The target was large ribosomal subunit protein uL13 from Bacteria candidate phyla.

Target sequence: MQRQFHTIDATDKALGRLASDIAFLLHGKNRVDFDPRLDSGAVVTVTGVEKMKITGKKLEQKMYYRHSGYPGGLKTTQMKKLMAEKPREVLKKAVYNMLPKNKLRAEMIKRLRFAN

Starting minibinder sequence: GDYYEDDYMSEEEREEFYELLDDDAEMILIFLDFLLDDREGDYDEQFLELLVIFMLNNGVSEKMFLAIIMILREYYSDYDFDYVINYYFEESQ

Backbone model:
């Protein structure tokens, strides 16, 4: 089996768009020769993940504006900190949770790679 | 009323759905907020299906799923959450 290789530039791209595109490529569901019993998905290398677009403002802005002491404010702050300090881990977690829950998921996520 | 012109949900309605969330579901809601921004109207049914898979993989119960969707649809009116709901019930069977 011959694997495809893809490089994705994360610069100015939102977490959700990146995660869904990567999950799709790792799974290989779009391939003509797709077989769910075989791990035929691509190797995906992501560049510029530290320049990923920061999102997650709509819930915070609406809740903060309406409530002093916004419920979930601590959790939102923790997520923002994680996005700033460990963007690779955040993207990987999003991708991992979009992969089918089967024995191949661990191998699929290993083909997600990062570079500068 | 006009949903676009009335993007302010009553405080009581919003608080009711938020108060239903357990700690795990609240973290999922916050993470989904980070996932959903800025598709620029360029999403398809496959992306919506991946959102459902994301929630199922995190063990989100039906009750928590519905509460999360009710909150998100207030802020993300451009997304087809009816499709999301239908897909969830198909996959959870």
């Amino acid at each position: 089996m011959q694997r495809q290789f893809h490089t994705i530039d994360a610069t100015d791209k939102a977490l959700g768009r990146l995660a869904s595109d990567i999950a799709f490529l790792l799974h290989g569901k779009n391939r003509v020769d797709f077989d769910p019993r075989l791990d035929s998905g691509a190797v995906v290398t992501v560049t510029g993940v530290e320049k990923m677009k920061i999102t997650g403002k709509k819930l915070e802005q609406k809740m903060y504006y309406r409530h002093s002491g916004y419920p979930g404010g601590l959790k939102t702050t923790q997520m923002k900190k994680l996005m700033a300090e460990k963007p690779r881990e955040v993207l990987k977690k999003a991708v991992y949770n979009m992969l089918p829950k089967n024995k191949l998921r661990a191998e699929m996520i290993k083909r997600l790679r990062f570079a500068n | 009323g006009d949903y676009y012109e009335d993007d302010y949900m009553s405080e009581e309605e919003r608080e009711e759905f938020y108060e239903l969330l357990d700690d795990d579901a609240e973290m999922i809601l916050i993470f989904l907020d980070f996932l959903l921004d800025d598709r620029e109207g360029d999403y398809d049914e496959q992306f919506l299906e991946l959102l459902v898979i994301f929630m199922l993989n995190n063990g989100v119960s039906e009750k928590m799923f519905l509460a999360i969707i009710m909150i998100l649809r207030e802020y993300y009116s451009d997304y087809d959450f009816d499709y999301v709901i239908n897909y969830y019930f198909e996959e959870s069977q």

All structures and outcomes described here were predicted computationally, and none was checked by experiment.

## Mutant 1

The starting design received Tyr18→Ser + Arg39→Met + Leu50→Asn. Tyr18, in helix 1, had rested against target Met63 and Pro71, loop residue Arg39 against target Arg17, and Leu50, in helix 3, against target Ser20 and Met98. The mutant outperformed the starting design in silico and became the parent.

Met39 lay against target Gly16 and Arg17, Asn50 hydrogen-bonded to target Ser20 while still touching Met98, and Ser18 only grazed target Lys93. The binder also shifted: its Asp24 took over from Asp23 in a salt bridge with target Lys75, its Asp37 reached target Lys58, and its Phe54 formed a backbone hydrogen bond with target Asn97. Relieving repulsion between two arginines and giving a serine a polar partner were plausible benefits, although no replacement was tested alone.

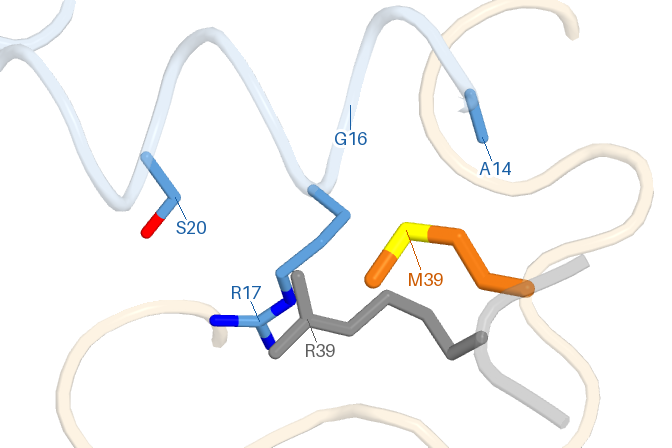
Arg39→Met near target Ala14, Gly16, Arg17 and Ser20, with the old side chain gray, the new one orange and target residues blue. Dashes in these pictures mark polar contacts in a single prediction; some don't hold up in repeat predictions, and the text doesn't count them.

## Mutant 2

Tyr76→Leu altered a loop residue that lightly brushed target Lys58. Predicted binding was far weaker than the parent's. Leu76 found no stable partner, and the binder moved, losing contacts from its Phe34, Asp37 and Met39 to target Gly56, Lys58 and Arg17, respectively. The tyrosine ring may have helped position the binder despite its modest direct contact.

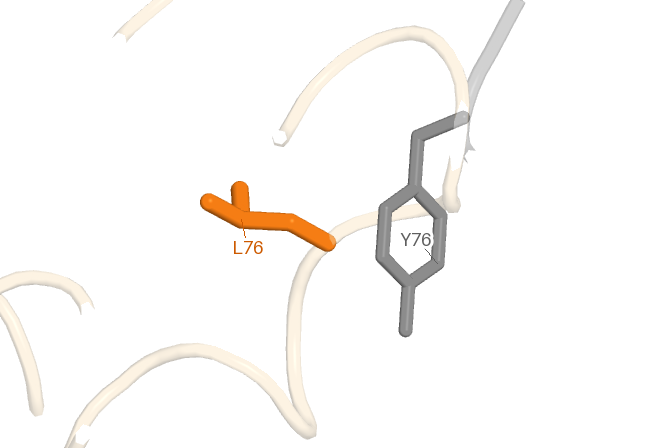
Tyr76→Leu, with the parent laid onto the new pose and no target residue close enough to draw.

## Mutant 3

In Tyr8→Asp + Asp44→Glu + Phe54→Leu, the first two replacements fell in loops, where Tyr8 grazed target Lys92 and Asp44 had no lasting contact. Phe54, in helix 3, lay against target Asn97 and shared a backbone hydrogen bond with it. The combination came out far behind in the prediction, with no reliable placement on the target. Loss of the Phe54 ring was a possible cause, inseparable here from the loop changes.

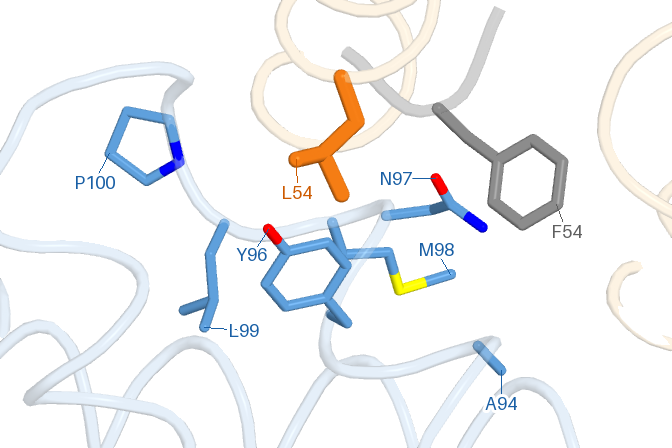
Phe54→Leu, overlaid on the parent's pose, near target Tyr96, Asn97 and Met98.

## Mutant 4

Three loop positions changed in Asp7→Tyr + Met9→Leu + Met39→Gly. Asp7 had no consistent partner, Met9 touched target Lys92, and Met39 covered target Gly16 and Arg17. By the model, this mutant was much less likely to bind, and its position was uncertain. Glycine may have sacrificed packing and loosened the loop, though the other replacements could also have contributed.

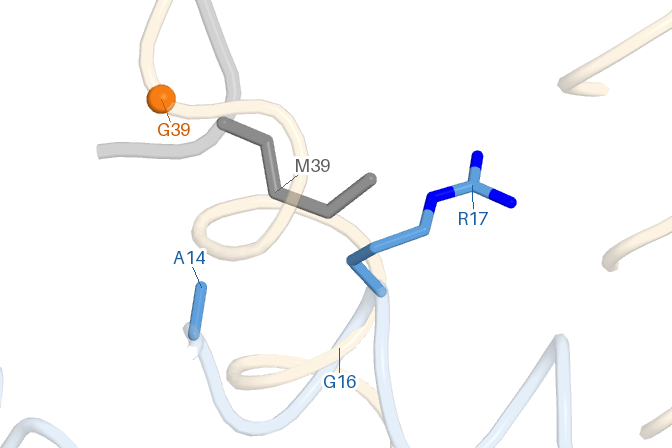
Met39→Gly, overlaid on the parent's pose, beside target Ala14, Gly16 and Arg17.

## Mutant 5

Phe47→Leu replaced a helix 3 ring that rested on target Gly16 and Ser20. The replacement was expected to reduce affinity sharply, and no dependable bound arrangement emerged. Small residues such as glycine and serine leave a helix backbone accessible, and a flat ring probably covered that surface better than branched leucine.

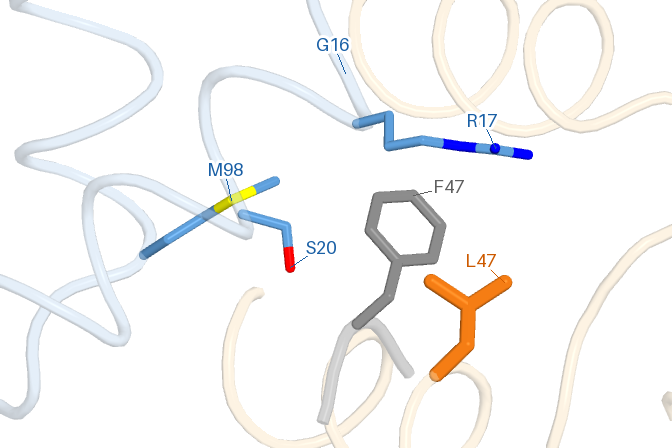
Phe47→Leu with target Gly16, Arg17, Ser20 and Met98.

## Mutant 6

Tyr76→Asn put a small polar side chain at the loop position bordering target Lys58. It underperformed the parent in silico by a wide margin. Asn76 made no persistent contact, and the shifted binder lost both the contact of its Asp37 with target Lys58 and the backbone hydrogen bond of its Phe54 with target Asn97. Since neither leucine nor asparagine could stand in, the size or aromatic shape of tyrosine seemed to matter.

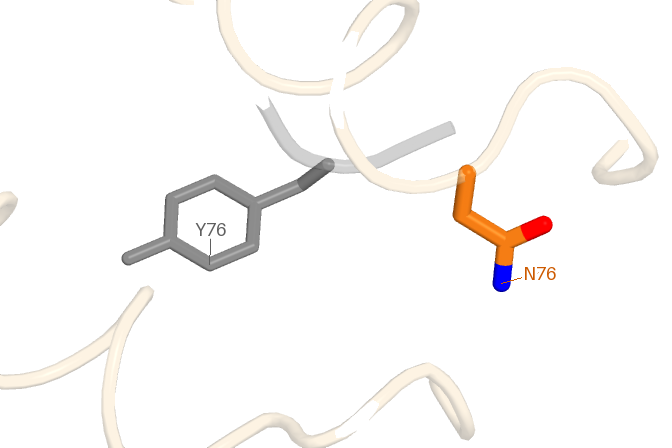
Tyr76→Asn, with the parent laid onto the new pose and no target residue within drawing range.

## Mutant 7

Phe47→Tyr added a hydroxyl to the helix 3 ring lying over target Gly16 and Ser20. The prediction put this mutant far behind the parent. Tyr47 retained the contact with target Ser20 but not that with Gly16. Taken with the leucine result, this suggested a closely fitted site where aromaticity was insufficient and a polar tip was hard to accommodate.

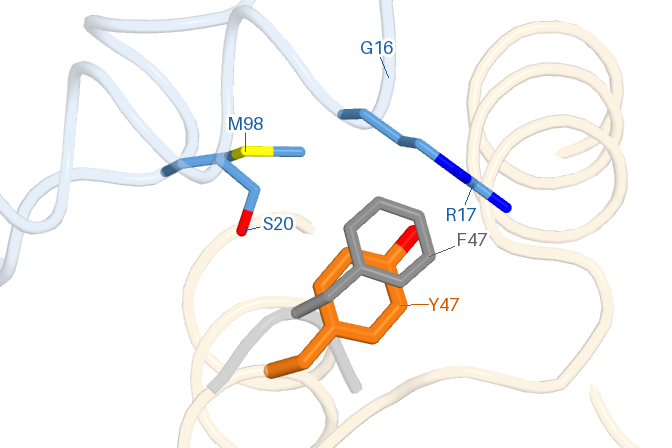
Phe47→Tyr facing target Gly16, Arg17, Ser20 and Met98.

## Mutant 8

Asp7→Met + Glu13→Arg + Ser18→Ala changed a loop residue without a stable partner and two positions in helix 1. Glu13 sat near the similarly charged target Glu89, while Ser18 skimmed target Lys93. Predicted binding weakened greatly, and the binder could not be placed with confidence. Arginine might in principle have paired with target Glu89, so the parent's contacts offered little explanation.

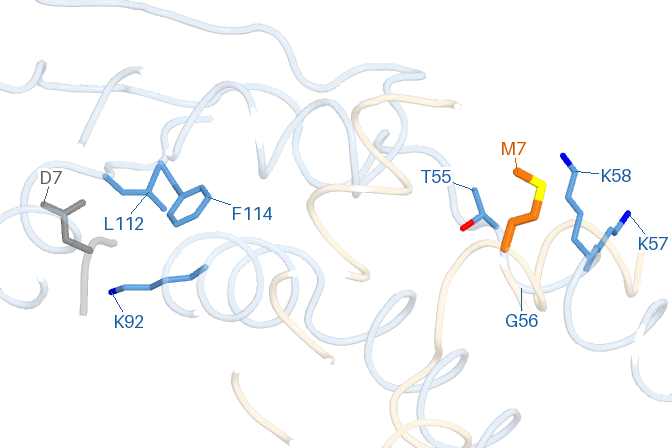
Asp7→Met, superimposed on the parent's pose, with target residues including Thr55, Lys58, Lys92 and Phe114.

## Mutant 9

The next combination was Met9→Phe + Met27→Phe + Glu74→Asp. Loop residue Met9 contacted target Lys92, Met27 in helix 2 lay along target Lys75, and Glu74 in helix 4 formed a salt bridge with target Arg66. In silico, the mutant underperformed severely and lacked a well-defined binding mode. Rigid rings may have fitted poorly where flexible methionines had been, or the shorter acid may have fallen short of its partner.

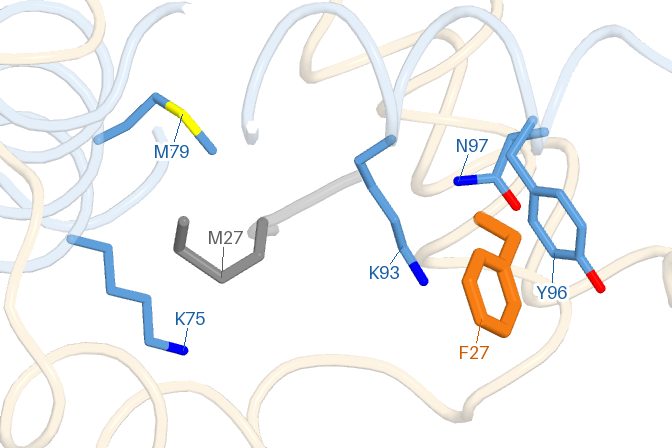
Met27→Phe, superimposed on the parent's pose, near target Lys75, Met79, Lys93, Tyr96 and Asn97.

## Mutant 10

Met27→Ala + Asp37→Asn + Glu49→Asp involved the partners of three target lysines. Met27 in helix 2 touched target Lys75, loop residue Asp37 touched target Thr55 and paired with Lys58, and Glu49 in helix 3 paired with target Lys29. A large reduction in affinity was expected, and the modelled complex was unreliable. Reduced packing and weakened salt bridges were both plausible, but their effects could not be separated.

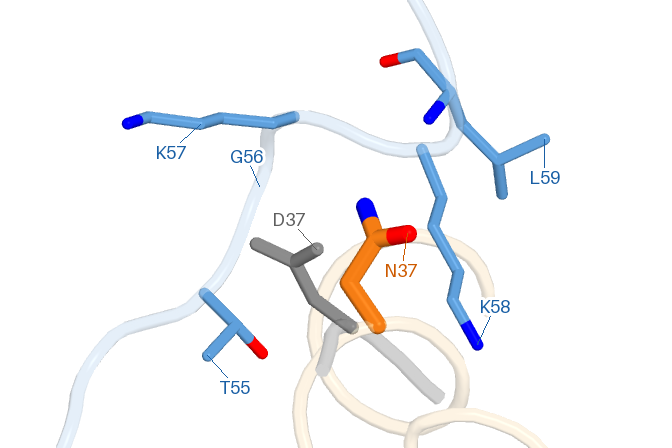
Asp37→Asn alongside the target segment from Thr55 to Leu59.

## Mutant 11

Leu29→Asn made a helix 2 position polar; in the parent, this leucine had no sustained contact with the target. The model rated the mutant far less likely to bind. Asn29 just reached target Tyr70, and the binder settled differently. It gained contacts with target Lys93, Thr76 and the Glu60 backbone, while its Phe34 left target Gly56 and its Met39 left target Arg17. This exchange did not clearly explain the result, but asparagine's low helix propensity may have unsettled helix 2.

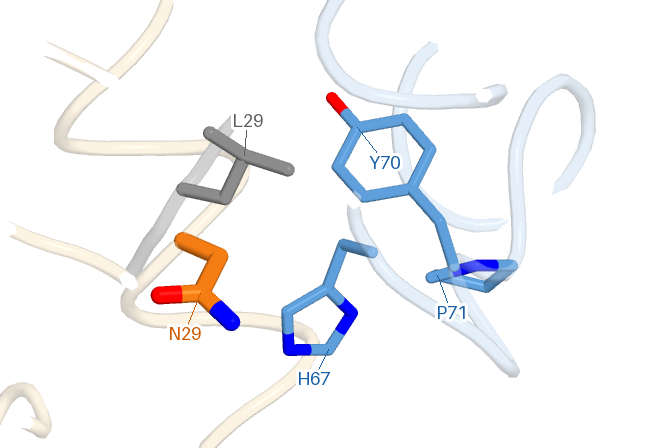
Leu29→Asn near target His67, Tyr70 and Pro71.

## Mutant 12

Glu13→Ile removed a negative charge from helix 1 close to target Glu89. The mutant fell far behind in the prediction, without a trustworthy bound position. The contacts did not account for this, since removing a like charge would ordinarily help. The glutamate may instead have supported the binder's own helix or polar surface.

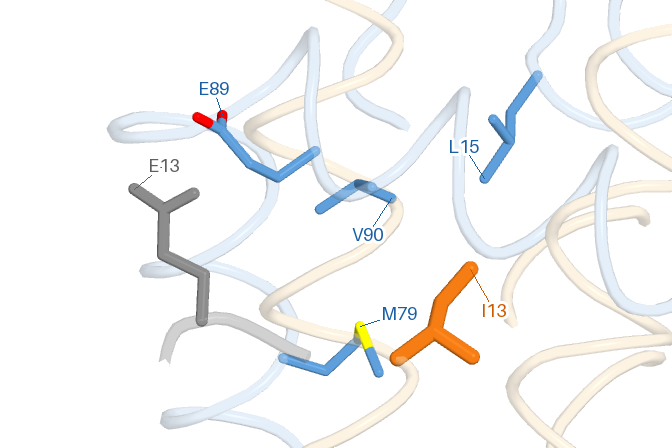
Glu13→Ile, placed in the parent's pose, with target Leu15, Met79, Glu89 and Val90.

## Mutant 13

Phe31→Ile + Asp33→Asn + Phe47→Val spanned two helices. In helix 2, Phe31 nestled against target Leu15, Met79 and Ala94, and Asp33 against target Leu59; in helix 3, Phe47 covered target Gly16 and Ser20. Binding was predicted to be much weaker, and no convincing complex formed. Exchanging two rings for smaller, β-branched side chains probably left gaps, consistent with the earlier sensitivity of position 47, although no single cause was isolated.

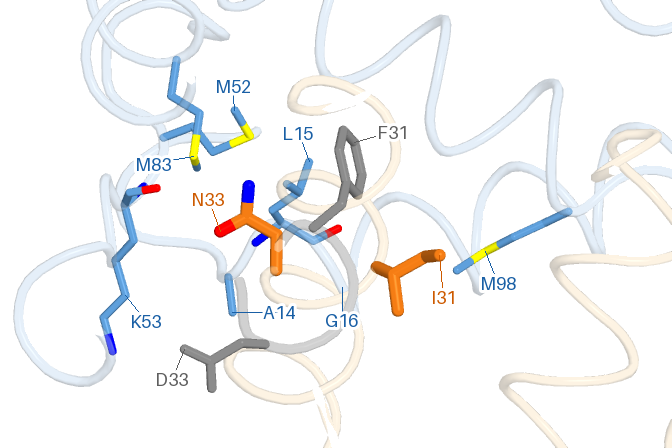
Phe31→Ile + Asp33→Asn, placed in the parent's pose, with target residues including Leu15, Gly16, Met83 and Met98.

## Mutant 14

In Glu26→Asp + Met27→Leu + Asn57→His, both helix 2 residues had contacted target Lys75, with Glu26 forming a salt bridge. Asn57, in helix 3, had hydrogen-bonded to the backbone of target Asn97 and Leu99. The parent greatly outperformed this mutant in silico, and the new interface remained unresolved. Aspartate has less reach than glutamate, leucine branches where methionine does not, and histidine presents its polar atoms differently from an amide, so any of the three could have disturbed the fit.

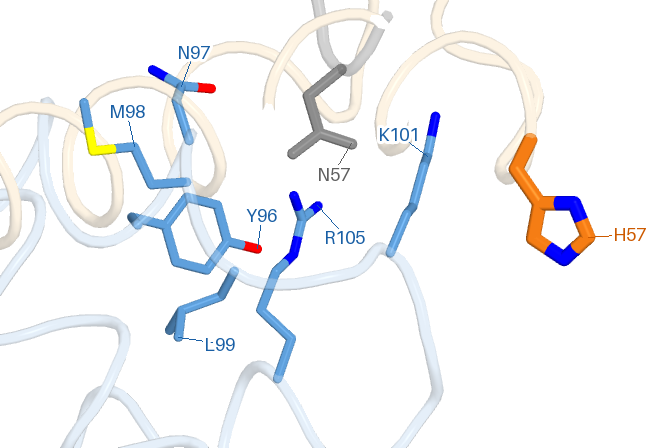
Asn57→His, laid onto the parent's pose, near target Asn97, Met98, Leu99 and Lys101.

## Mutant 15

Tyr3→Arg + Phe31→Lys + Phe34→Met replaced three aromatic residues. Loop residue Tyr3 brushed target Arg113. In helix 2, Phe31 met target Leu15, Met79 and Ala94, and Phe34 met target Gly56, Met79, Lys80 and Met83. Together, the replacements were expected to reduce affinity substantially, and the binder had no assured position. Placing a lysine charge against a nonpolar patch seemed costly, though that change was not examined alone.

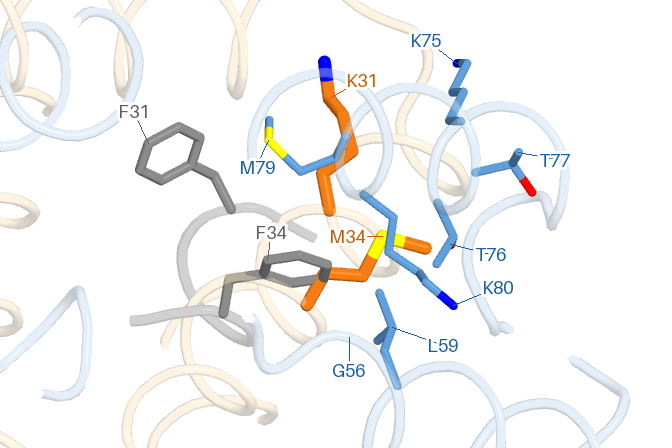
Phe31→Lys + Phe34→Met, laid onto the parent's pose, with target residues including Gly56, Leu59, Met79 and Lys80.

## Mutant 16

Phe34→Tyr extended the helix 2 ring that sat among target Gly56, Met79, Lys80 and Met83. Binding became far less likely, by the model, and no reliable contacts could be assigned. The added hydroxyl may have crowded this methionine-lined site or been buried without a hydrogen-bonding partner.

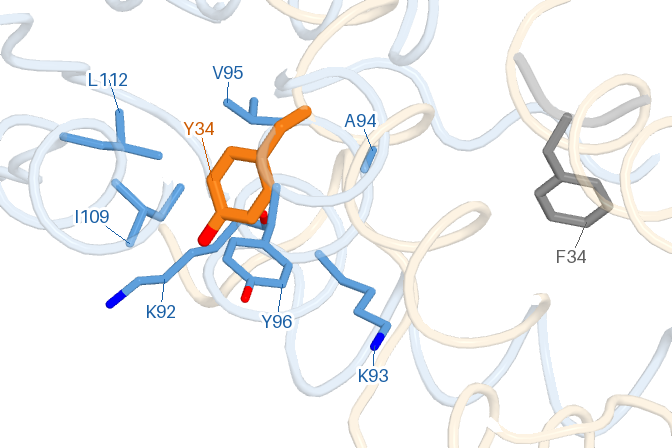
Phe34→Tyr, overlaid on the parent's pose, with target residues including Lys92, Lys93, Ala94 and Tyr96.

## Mutant 17

Phe47→Trp enlarged the helix 3 side chain facing target Gly16 and Ser20. This mutant came out far behind the parent in the prediction, with its placement in doubt. Leucine, tyrosine and tryptophan had now each fared poorly as single replacements, suggesting that the site suited the particular size and nonpolar face of phenylalanine.

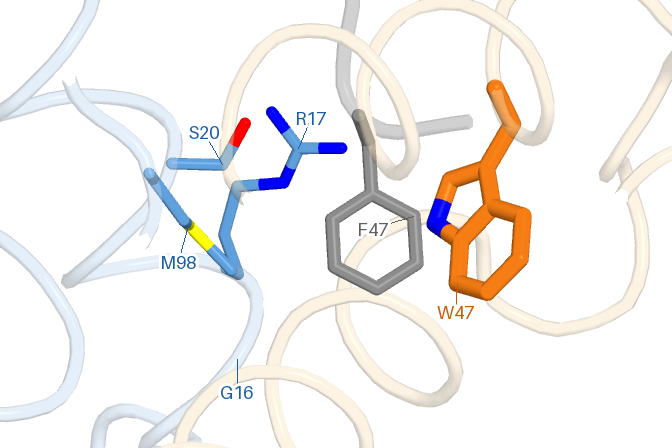
Phe47→Trp, overlaid on the parent's pose, beside target Gly16, Arg17, Ser20 and Met98.

## Mutant 18

Met27→Phe, previously part of mutant 9, was made alone at the helix 2 position touching target Lys75. Predicted binding was much weaker, and the model settled on no clear arrangement. This replacement was thus sufficient for a large loss, perhaps because flexible methionine could follow the lysine's aliphatic chain where a rigid ring could not.

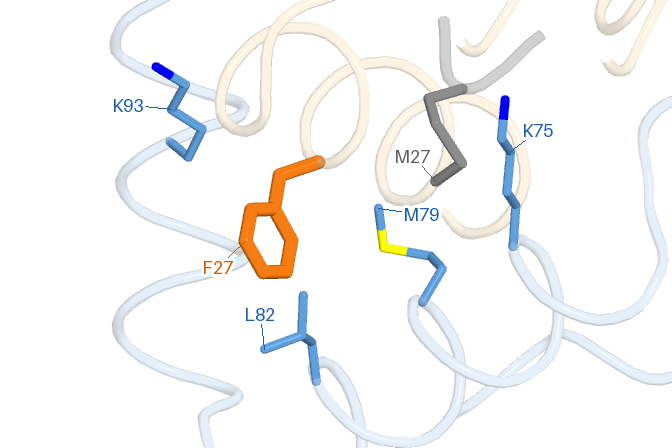
Met27→Phe, superimposed on the parent's pose, near target Lys75, Met79, Leu82 and Lys93.

## Mutant 19

Ile71→Glu introduced a charge at a helix 4 position with no lasting target contact. The mutant came out ahead of the parent in the prediction, and the replacement was kept.

Glu71 likewise had no stable partner on the target. Elsewhere, binder Phe31 gained contact with target Lys93, and binder Asp38 hydrogen-bonded to both the backbone and side chain of target Thr55. Contacts from binder Phe34 to target Gly56 and from binder Asp37 to target Thr55 were lost. The benefit appeared indirect, possibly reflecting subtle repacking or general attraction to a surface rich in lysine and arginine.

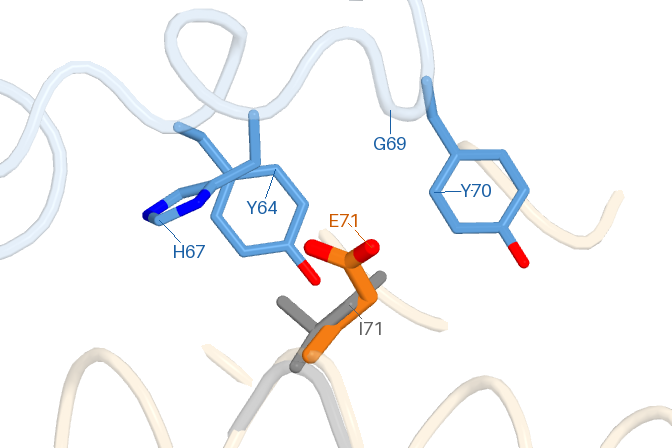
Ile71→Glu with target Tyr64, His67, Gly69 and Tyr70.

## The resulting design and the target's preferences

Mutant 19 was the best design overall. It carried Tyr18→Ser + Arg39→Met + Leu50→Asn + Ile71→Glu and far outperformed the starting design in silico.

Final sequence: GDYYEDDYMSEEEREEFSELLDDDAEMILIFLDFLLDDMEGDYDEQFLENLVIFMLNNGVSEKMFLAIIMELREYYSDYDFDYVINYYFEESQ

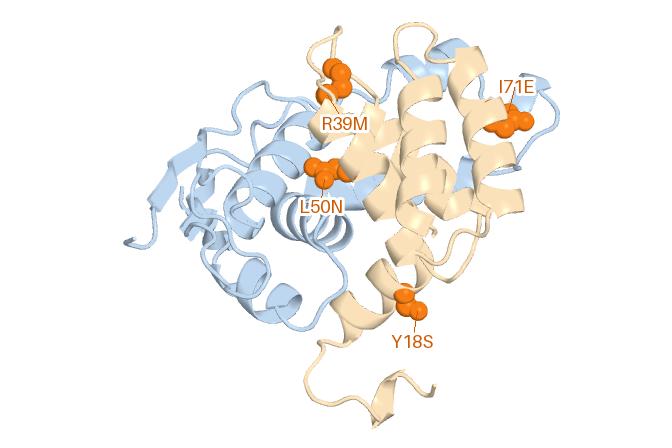
The final complex, with the target pale blue, the binder pale orange and side chains that differ from the start as orange spheres.

The predictions favored a nonpolar face on binder helix 2, with Phe31 against target Met79, Val90, Lys93 and Ala94, Phe34 against target Ile54, Leu59, Met79, Lys80 and Met83, and Leu35 against target Leu15, Gly16 and Met98. Helix 3 contributed Phe47 over target Gly16 and Ser20, and Phe54 against target Asn97 and Met98. Single replacements most directly supported phenylalanine at binder positions 34 and 47 and flexible methionine at position 27.

Around this core, the favored design supplied acids and amides. Binder Asp24 and Glu26 paired with target Lys75, Asp44 paired with target Arg17, and Asp38 hydrogen-bonded to target Thr55. Binder Asn50 engaged target Ser20, while Asn57 and Asn58 engaged target Asn97. An uncharged residue at binder position 39, beside target Arg17, also appeared suitable, although Met39, Asn50 and Ser18 were introduced only as a group.

The predictions argued against adding a hydroxyl to binder Phe34 or Phe47, resizing Phe47, or placing a phenyl ring at position 27. They also favored keeping binder Glu13, Leu29 and Tyr76 and adopting Glu71, so a position with little direct contact could not be assumed to be unimportant.